# A minibinder for bacterial DinB: loops and aromatic side chains

This site on the bacterial damage-inducible protein DinB poses a mixed chemical problem. Aromatic and aliphatic side chains lie among loops rich in glycine, serine and charged residues. A binder must cover the nonpolar surfaces while satisfying the polar groups it buries.

Target sequence: MNEFLELFDYNAWANRTIFDAVAQLPDDQYFRDLKSSYGGIHGTLAHIVWAEQLWLHRWLGRPNPPVPQGTDLRSLAEVRARWEDVEAERGRFVAGLSEARLDDTRLVKPSSGGEYVHSFRQMFRHFINHSSYHRGQIVTFLRQLGAKPPSTDLILYYRRRG

Starting binder, 71 residues: VQEYLDTLPPSLDPEEVKRALRDRFPMEAAVIHSVYERFRREGGTVGEYRARLAREVEAAVARHPELYAQI

Predicted starting complex, target first:
Amino acid sequence: MNEFLELFDYNAWANRTIFDAVAQLPDDQYFRDLKSSYGGIHGTLAHIVWAEQLWLHRWLGRPNPPVPQGTDLRSLAEVRARWEDVEAERGRFVAGLSEARLDDTRLVKPSSGGEYVHSFRQMFRHFINHSSYHRGQIVTFLRQLGAKPPSTDLILYYRRRG
Amino acid sequence: VQEYLDTLPPSLDPEEVKRALRDRFPMEAAVIHSVYERFRREGGTVGEYRARLAREVEAAVARHPELYAQI
């Protein structure tokens, strides 16, 4: 259990680090088409937050959250506000979870079809790994835009803690 | 998309059209900005610019659910 508490704390620190760095960008860079799967920085951040919310809803037995669309998530501030709410609730859920529950499972049904059984161990590892994957994309985007990207490497998180 | 564009003054500045459309379709912001930058670079009429916005943003909206289908 403590290993996952550390990794979740890392993930939150890394997300905040990215939000802070991205907040320095002018509007035309934040919204720029970078020819990526989710367009650019705004779309990639929205995807991170939506995915973290999706997994939290699955853990709680809630319906899947709606895909970001329409007038949803108009700005970095709205994306960050949504993430802070999701992160707070994720923190409360995990803080209430016993070690014995890590091997409990959820039935997962992607919208593309299929049914999969995943343990909380698997889903927690995926949650953290998925966000790190996309943060790596954003770090690259920042460098390509001429900005100074932060480092969100896990080892730096441990060095900051001592 | 065209329906929303029709609510905007026909003479609205192209950059203001970009911002208004982005506020309405924030998940398609990359496409909206790409069309605007092409207009800046290549010129043309405001009518041609708005027509391209309608086509490309509508296509992006239609493809958006596919991006999330695997998770």

All structures here are computed, and each change in binding reflects how a structure prediction model rates that variant's interface, not a measurement. Each design is compared with the parent, the best design up to that point.

## The rim near target Arg74 and Tyr38

With R24Q, predicted binding is stronger. Binder Arg24, in helix 2, only grazes target Gly70 and Thr71. Gln24 also brushes target Arg74, and the backbone of binder Asp23 gains a hydrogen bond to that arginine. Removing a nearby positive charge plausibly lets Arg74 settle closer. This design becomes the parent.

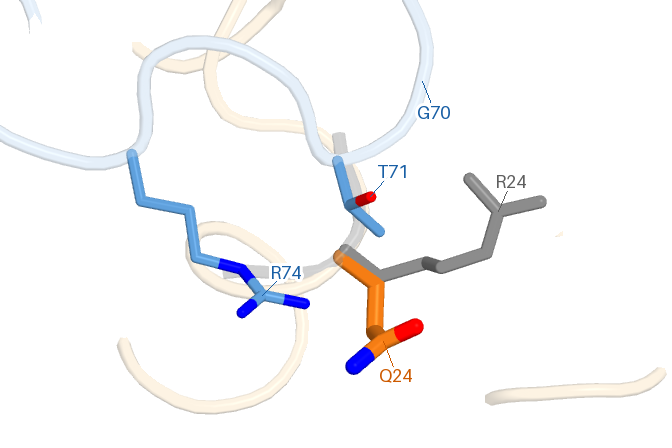
R24Q beside target Gly70, Thr71 and Arg74, with the old side chain gray, the new one orange and target residues blue. Only one of the repeated predictions is pictured each time, with dashes for its possible hydrogen bonds; the text goes by what most predictions agree on, which may be fewer bonds.

Q24A scores far below the parent and leaves the binder without a reliable placement. The glutamine's light contacts hardly explain so large a loss, but charge removal alone is evidently insufficient.

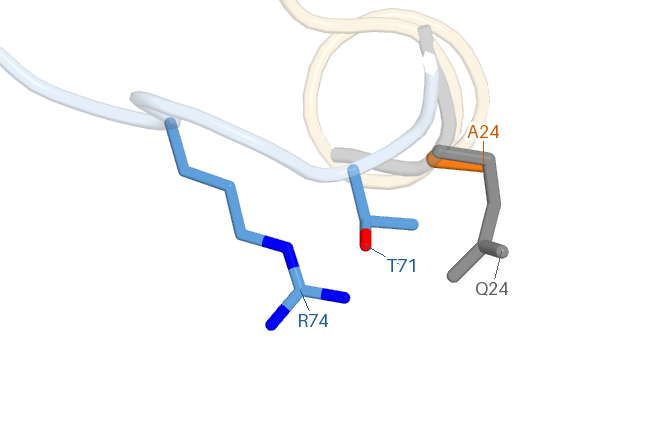
Q24A laid onto the parent's pose, near target Thr71 and Arg74.

L67Q is predicted to destabilize the complex. In binder helix 4, Leu67 rests against target Tyr38 and hydrogen bonds to it through the backbone. Glutamine keeps that bond and adds one to the backbone of target Ser37, but loses the packing. Covering the ring seems to be worth more.

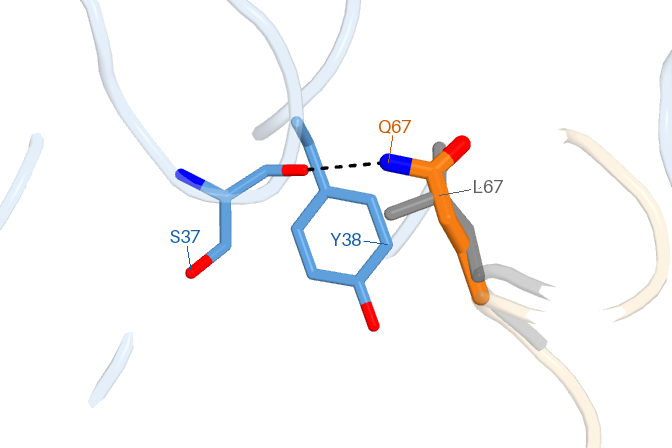
L67Q with target Ser37 and Tyr38.

Predicted binding is much weaker with D23E. Binder Asp23 holds target Arg74 through packing, a backbone hydrogen bond and a salt bridge. The longer glutamate retains only the salt bridge, suggesting that close fit matters more than charge.

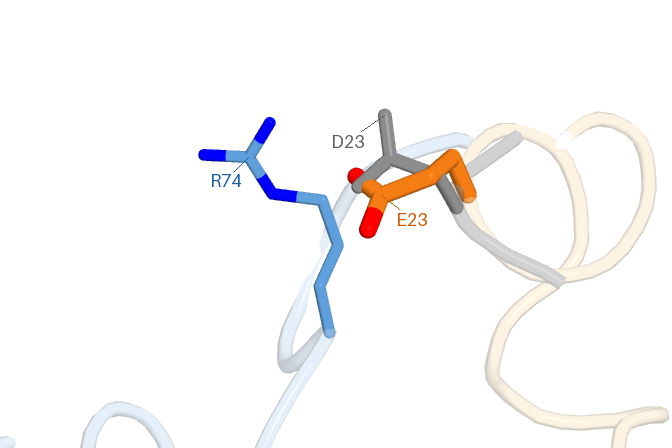
D23E with target Arg74.

## The loop after helix 2 and its surroundings

F25Y is predicted to destabilize the complex severely. Phe25, in the binder loop, makes only glancing contact with target Gly70, yet adding a hydroxyl leaves the docking uncertain. The contacts offer no explanation.

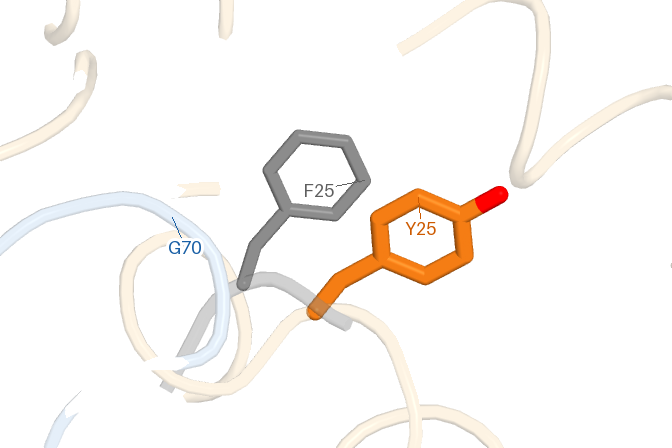
F25Y laid onto the parent's pose, near target Gly70.

M27A also scores far below the parent, with no dependable pose. Met27 reaches from the same loop to target Ala46 and Pro68, and a methyl group probably leaves that nonpolar space unfilled.

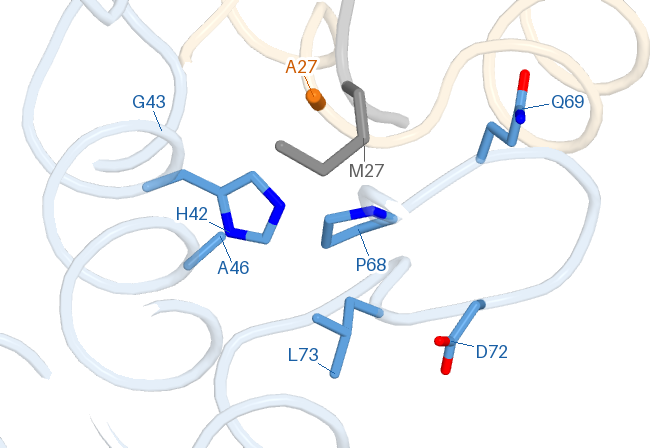
M27A with target His42, Ala46, Pro68 and nearby residues.

D23N leaves predicted binding about the same. Asparagine keeps the packing and backbone bond to target Arg74, and trades the salt bridge for a hydrogen bond. Together with the glutamate result, this points to length over charge. The parent keeps Asp23.

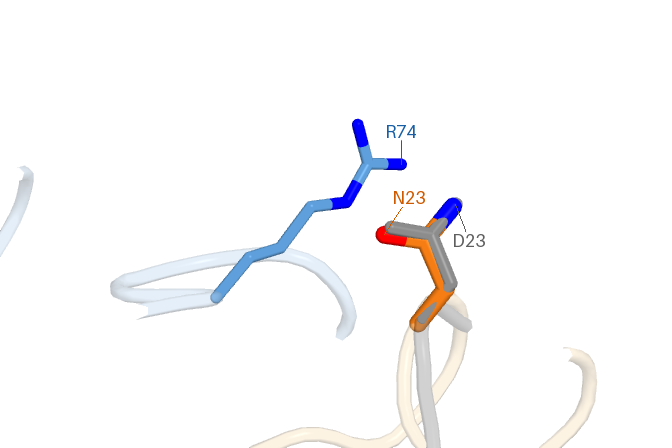
D23N with target Arg74.

For M27W+L67Q+Q70A, predicted binding is far weaker and the pose is unresolved. Tryptophan may crowd the methionine's space by target Ala46 and Pro68, and L67Q is already unfavorable alone. Binder Gln70 only skims target Pro110 and Ser112. The loss cannot be divided among the three.

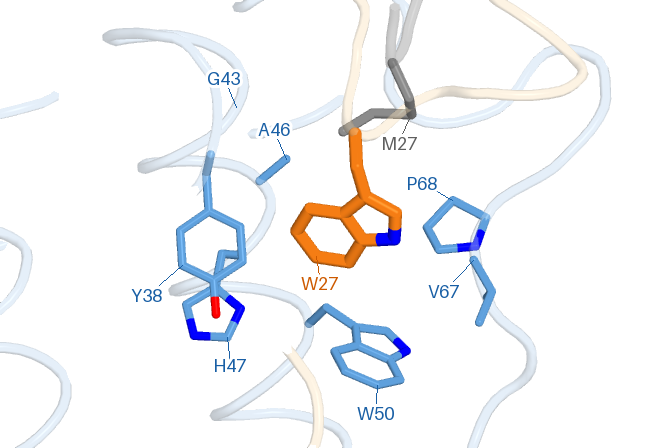
M27W with target Ala46, Trp50, Pro68 and nearby residues.

## Helix 4 and the binder's tail

K18R+Y68K+Q70L scores far below the parent, and no convincing complex forms. Binder Lys18 has no steady target contact and Gln70 very little, whereas Tyr68 nestles among target Tyr38, His47, Trp50, Val67 and Pro68. Putting a charge in place of that ring is the likeliest cause, though it is not isolated.

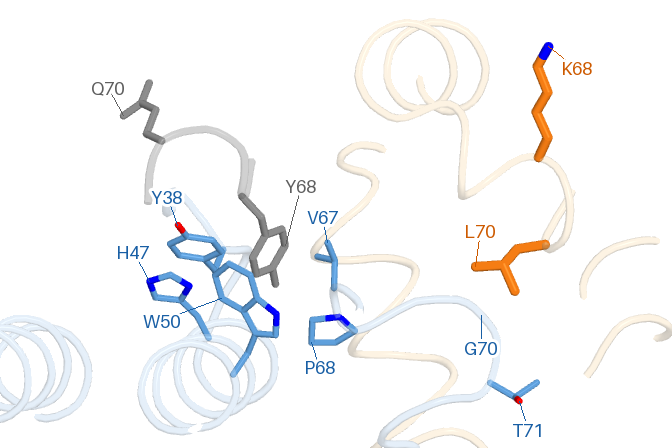
Y68K and Q70L laid onto the parent's pose, near target Tyr38, His47, Trp50, Val67 and Pro68.

F25Y+H64R+I71M is predicted to stabilize the complex. Binder Tyr25 still just grazes target Gly70. Arg64 preserves the histidine's packing on target Val67 and its hydrogen bond to the Pro68 backbone, and also reaches Gln69. At the binder's tip, Ile71 contacts target Trp50 and Leu54; the longer, flexible Met71 adds Ala51, Trp55 and His130, keeping the backbone bond to Arg58.

Broader packing is a plausible source of the gain, but no single replacement can be credited. F25Y, very costly alone, is tolerated in this company. All three pass into the new parent.

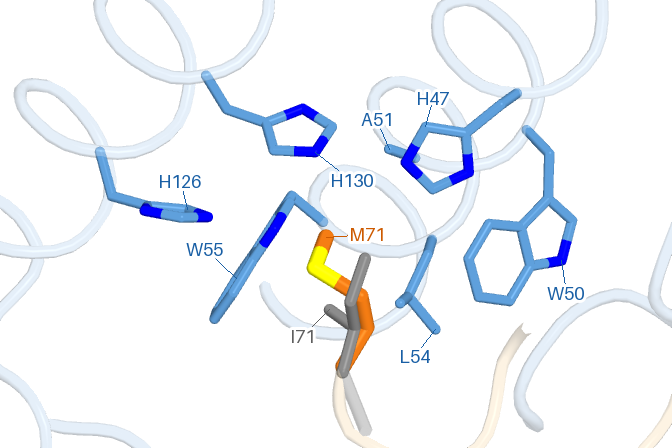
I71M among target Trp50, Ala51, Leu54, Trp55 and His130.

Predicted binding is far weaker for D23W+Q24H+Y68S, which has no trustworthy pose. Serine cannot fill the space of binder Tyr68 beside target Trp50. The other replacements put rings next to target Arg74, which Asp23 now holds only through its backbone. Either region could be responsible.

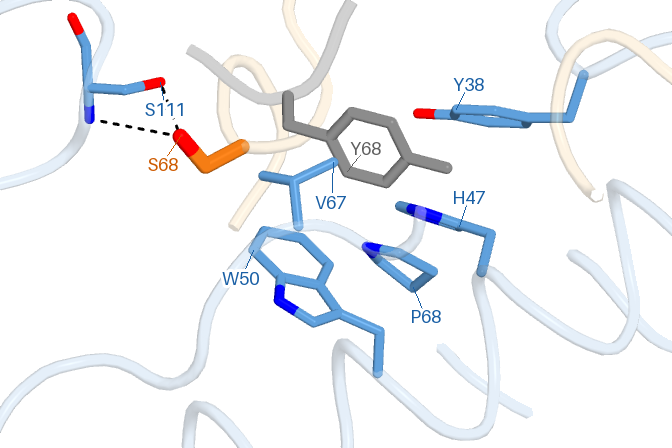
Y68S with target Tyr38, His47, Trp50, Val67 and Pro68.

## Helix 3 and the contacts on either side

S34H scores far below the parent. Ser34, in binder helix 3, sits against target Asp33 and hydrogen bonds to it. Histidine keeps the contact but loses the bond, so a short hydroxyl side chain appears better matched to this carboxylate.

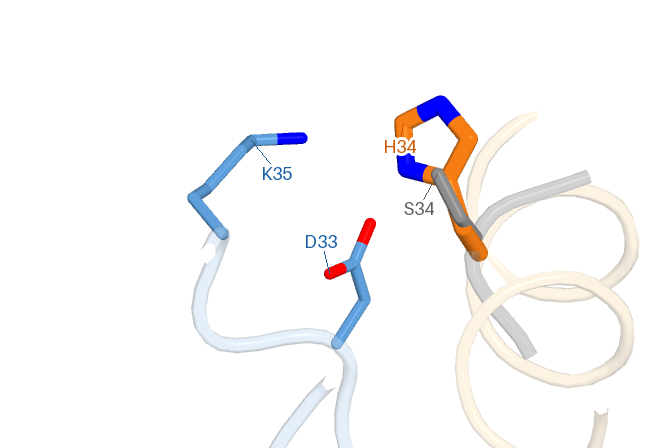
S34H with target Asp33 and Lys35.

R22N+E37K+R64K is predicted to destabilize the complex greatly, leaving its arrangement in doubt. Binder Arg22 forms a salt bridge with target Asp27 and lies against Phe31; asparagine is neutral and shorter. Lysine may not reproduce the grip of Arg64 on target Val67, Pro68 and Gln69, while binder Glu37 has no consistent contact. Their separate effects are unknown.

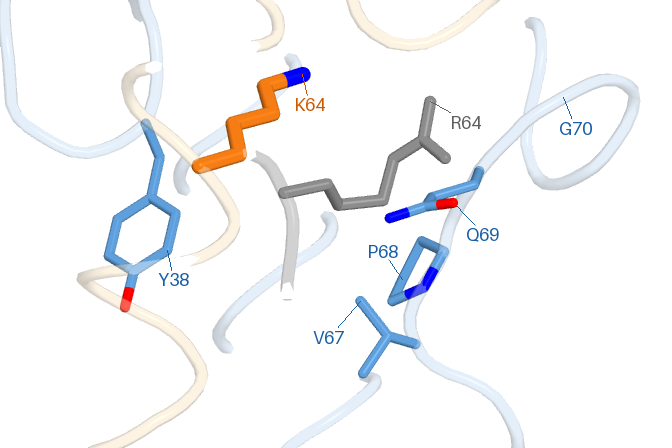
R64K with target Val67, Pro68 and Gln69.

With K18R+A29W+A30R, predicted binding is much weaker and no firm pose emerges. Binder Lys18 lies off the interface, but Ala29 meets target Phe31, and Ala30 meets Asp33 and Gly39. Large side chains here could push helix 3 away from the target.

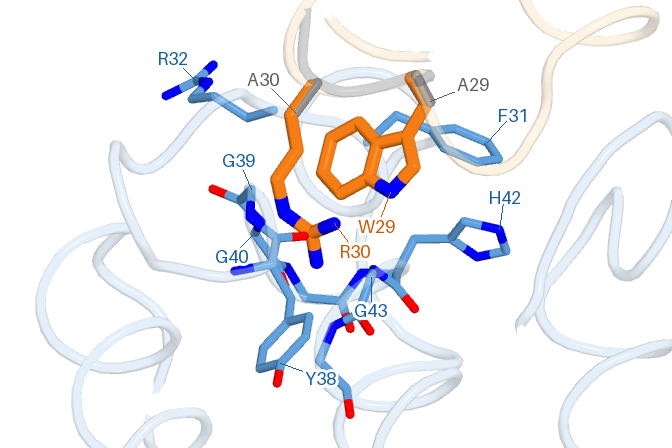
A30R and A29W laid onto the parent's pose, near target Phe31, Gly39 and Gly40.

Y68H scores far below the parent. Histidine retains the tyrosine's neighbors, target Tyr38, His47, Trp50, Val67 and Pro68, and even adds a hydrogen bond to His47. The contacts alone do not explain the drop; a smaller, more polar ring may fill this largely nonpolar pocket less well.

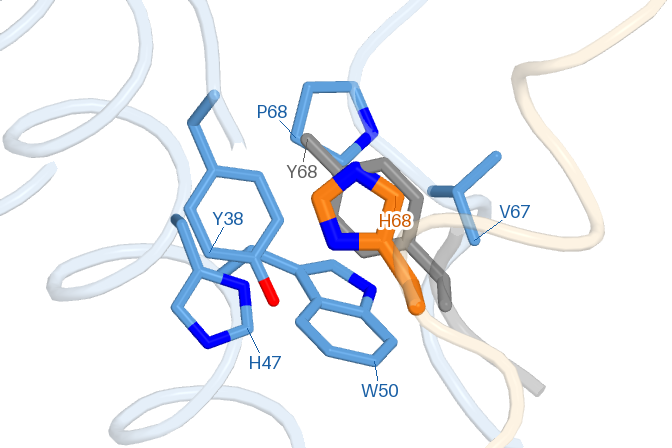
Y68H among target Tyr38, His47, Trp50, Val67 and Pro68.

M27F makes predicted binding far weaker, with the binder's position uncertain. Phenylalanine is hydrophobic but rigid. Since alanine also fares poorly, the space by target Ala46 and Pro68 seems to suit methionine's slender, flexible chain.

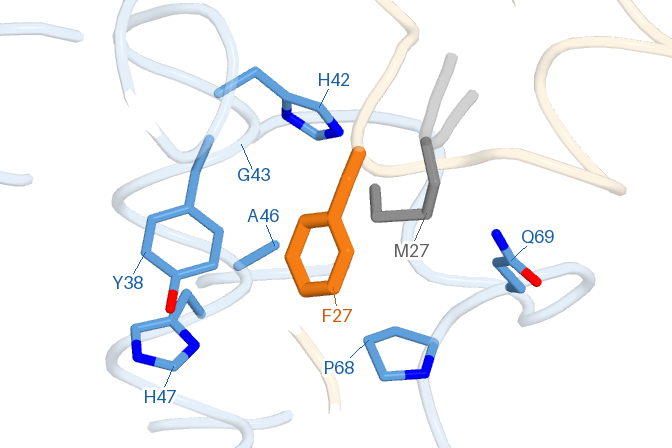
M27F with target His42, Ala46, Pro68 and nearby residues.

A29M+E37D+Q70L is predicted to destabilize the complex sharply and yields no clear pose. Binder Glu37 and Gln70 contribute little direct contact, so crowding of target Phe31 by Met29 is a reasonable, unconfirmed suspect.

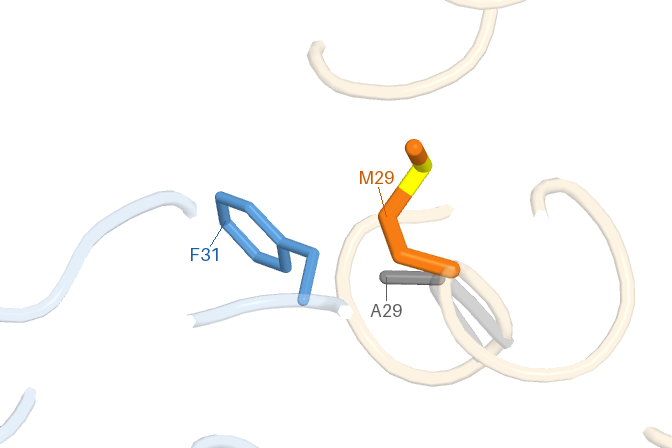
A29M beside target Phe31.

A30I scores far below the parent and cannot be placed reliably. Binder Ala30 fits against target Asp33 and Gly39, where a branched side chain probably has no room. This single replacement supports the idea of a tight fit along helix 3.

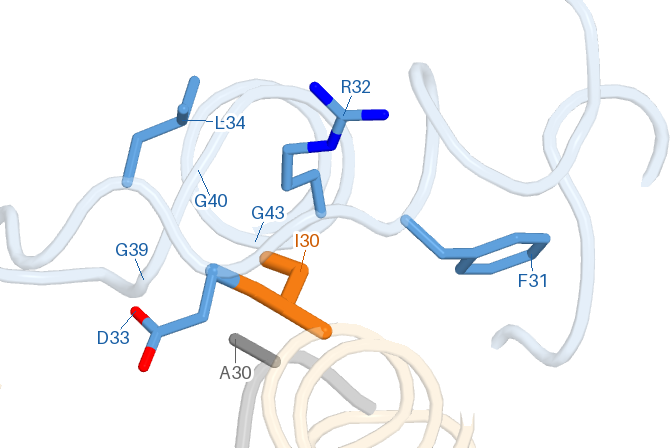
A30I with target Phe31, Asp33, Gly39 and nearby residues.

## What the site asks of a binder

The best design is R24Q+F25Y+H64R+I71M. Its predicted binding is stronger than that of the starting binder, and its interface is modelled with confidence.

Final sequence: VQEYLDTLPPSLDPEEVKRALRDQYPMEAAVIHSVYERFRREGGTVGEYRARLAREVEAAVARRPELYAQM

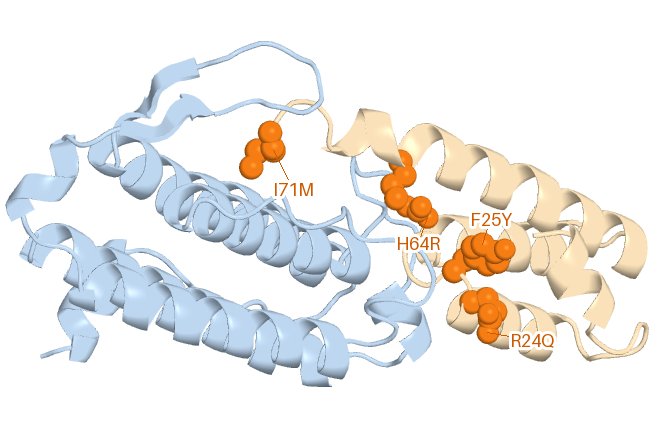
The final complex, with the target pale blue, the binder pale orange and side chains that differ from the start as orange spheres.

The predictions favor well-fitted nonpolar contacts: binder Tyr68 in the pocket beside target Trp50, Leu67 on target Tyr38, and Met27 between target Ala46 and Pro68. Binder Met71 and Arg64 extend the contact, though their support comes only from a combined replacement.

Along helix 3, the predictions favor small side chains: alanine at 30, probably also at 29, and serine at 34 to bond with target Asp33. Near target Arg74, they favor a short aspartate or asparagine at binder position 23 and glutamine at 24. Binder Arg22, paired with target Asp27, is worth retaining, although it is never varied alone.

The replacements to avoid add bulk to the contact face of helix 3, exchange Met27 for a stub or a ring, or make positions 67 and 68 more polar. At both of those last positions, a new hydrogen bond comes with weaker predicted binding.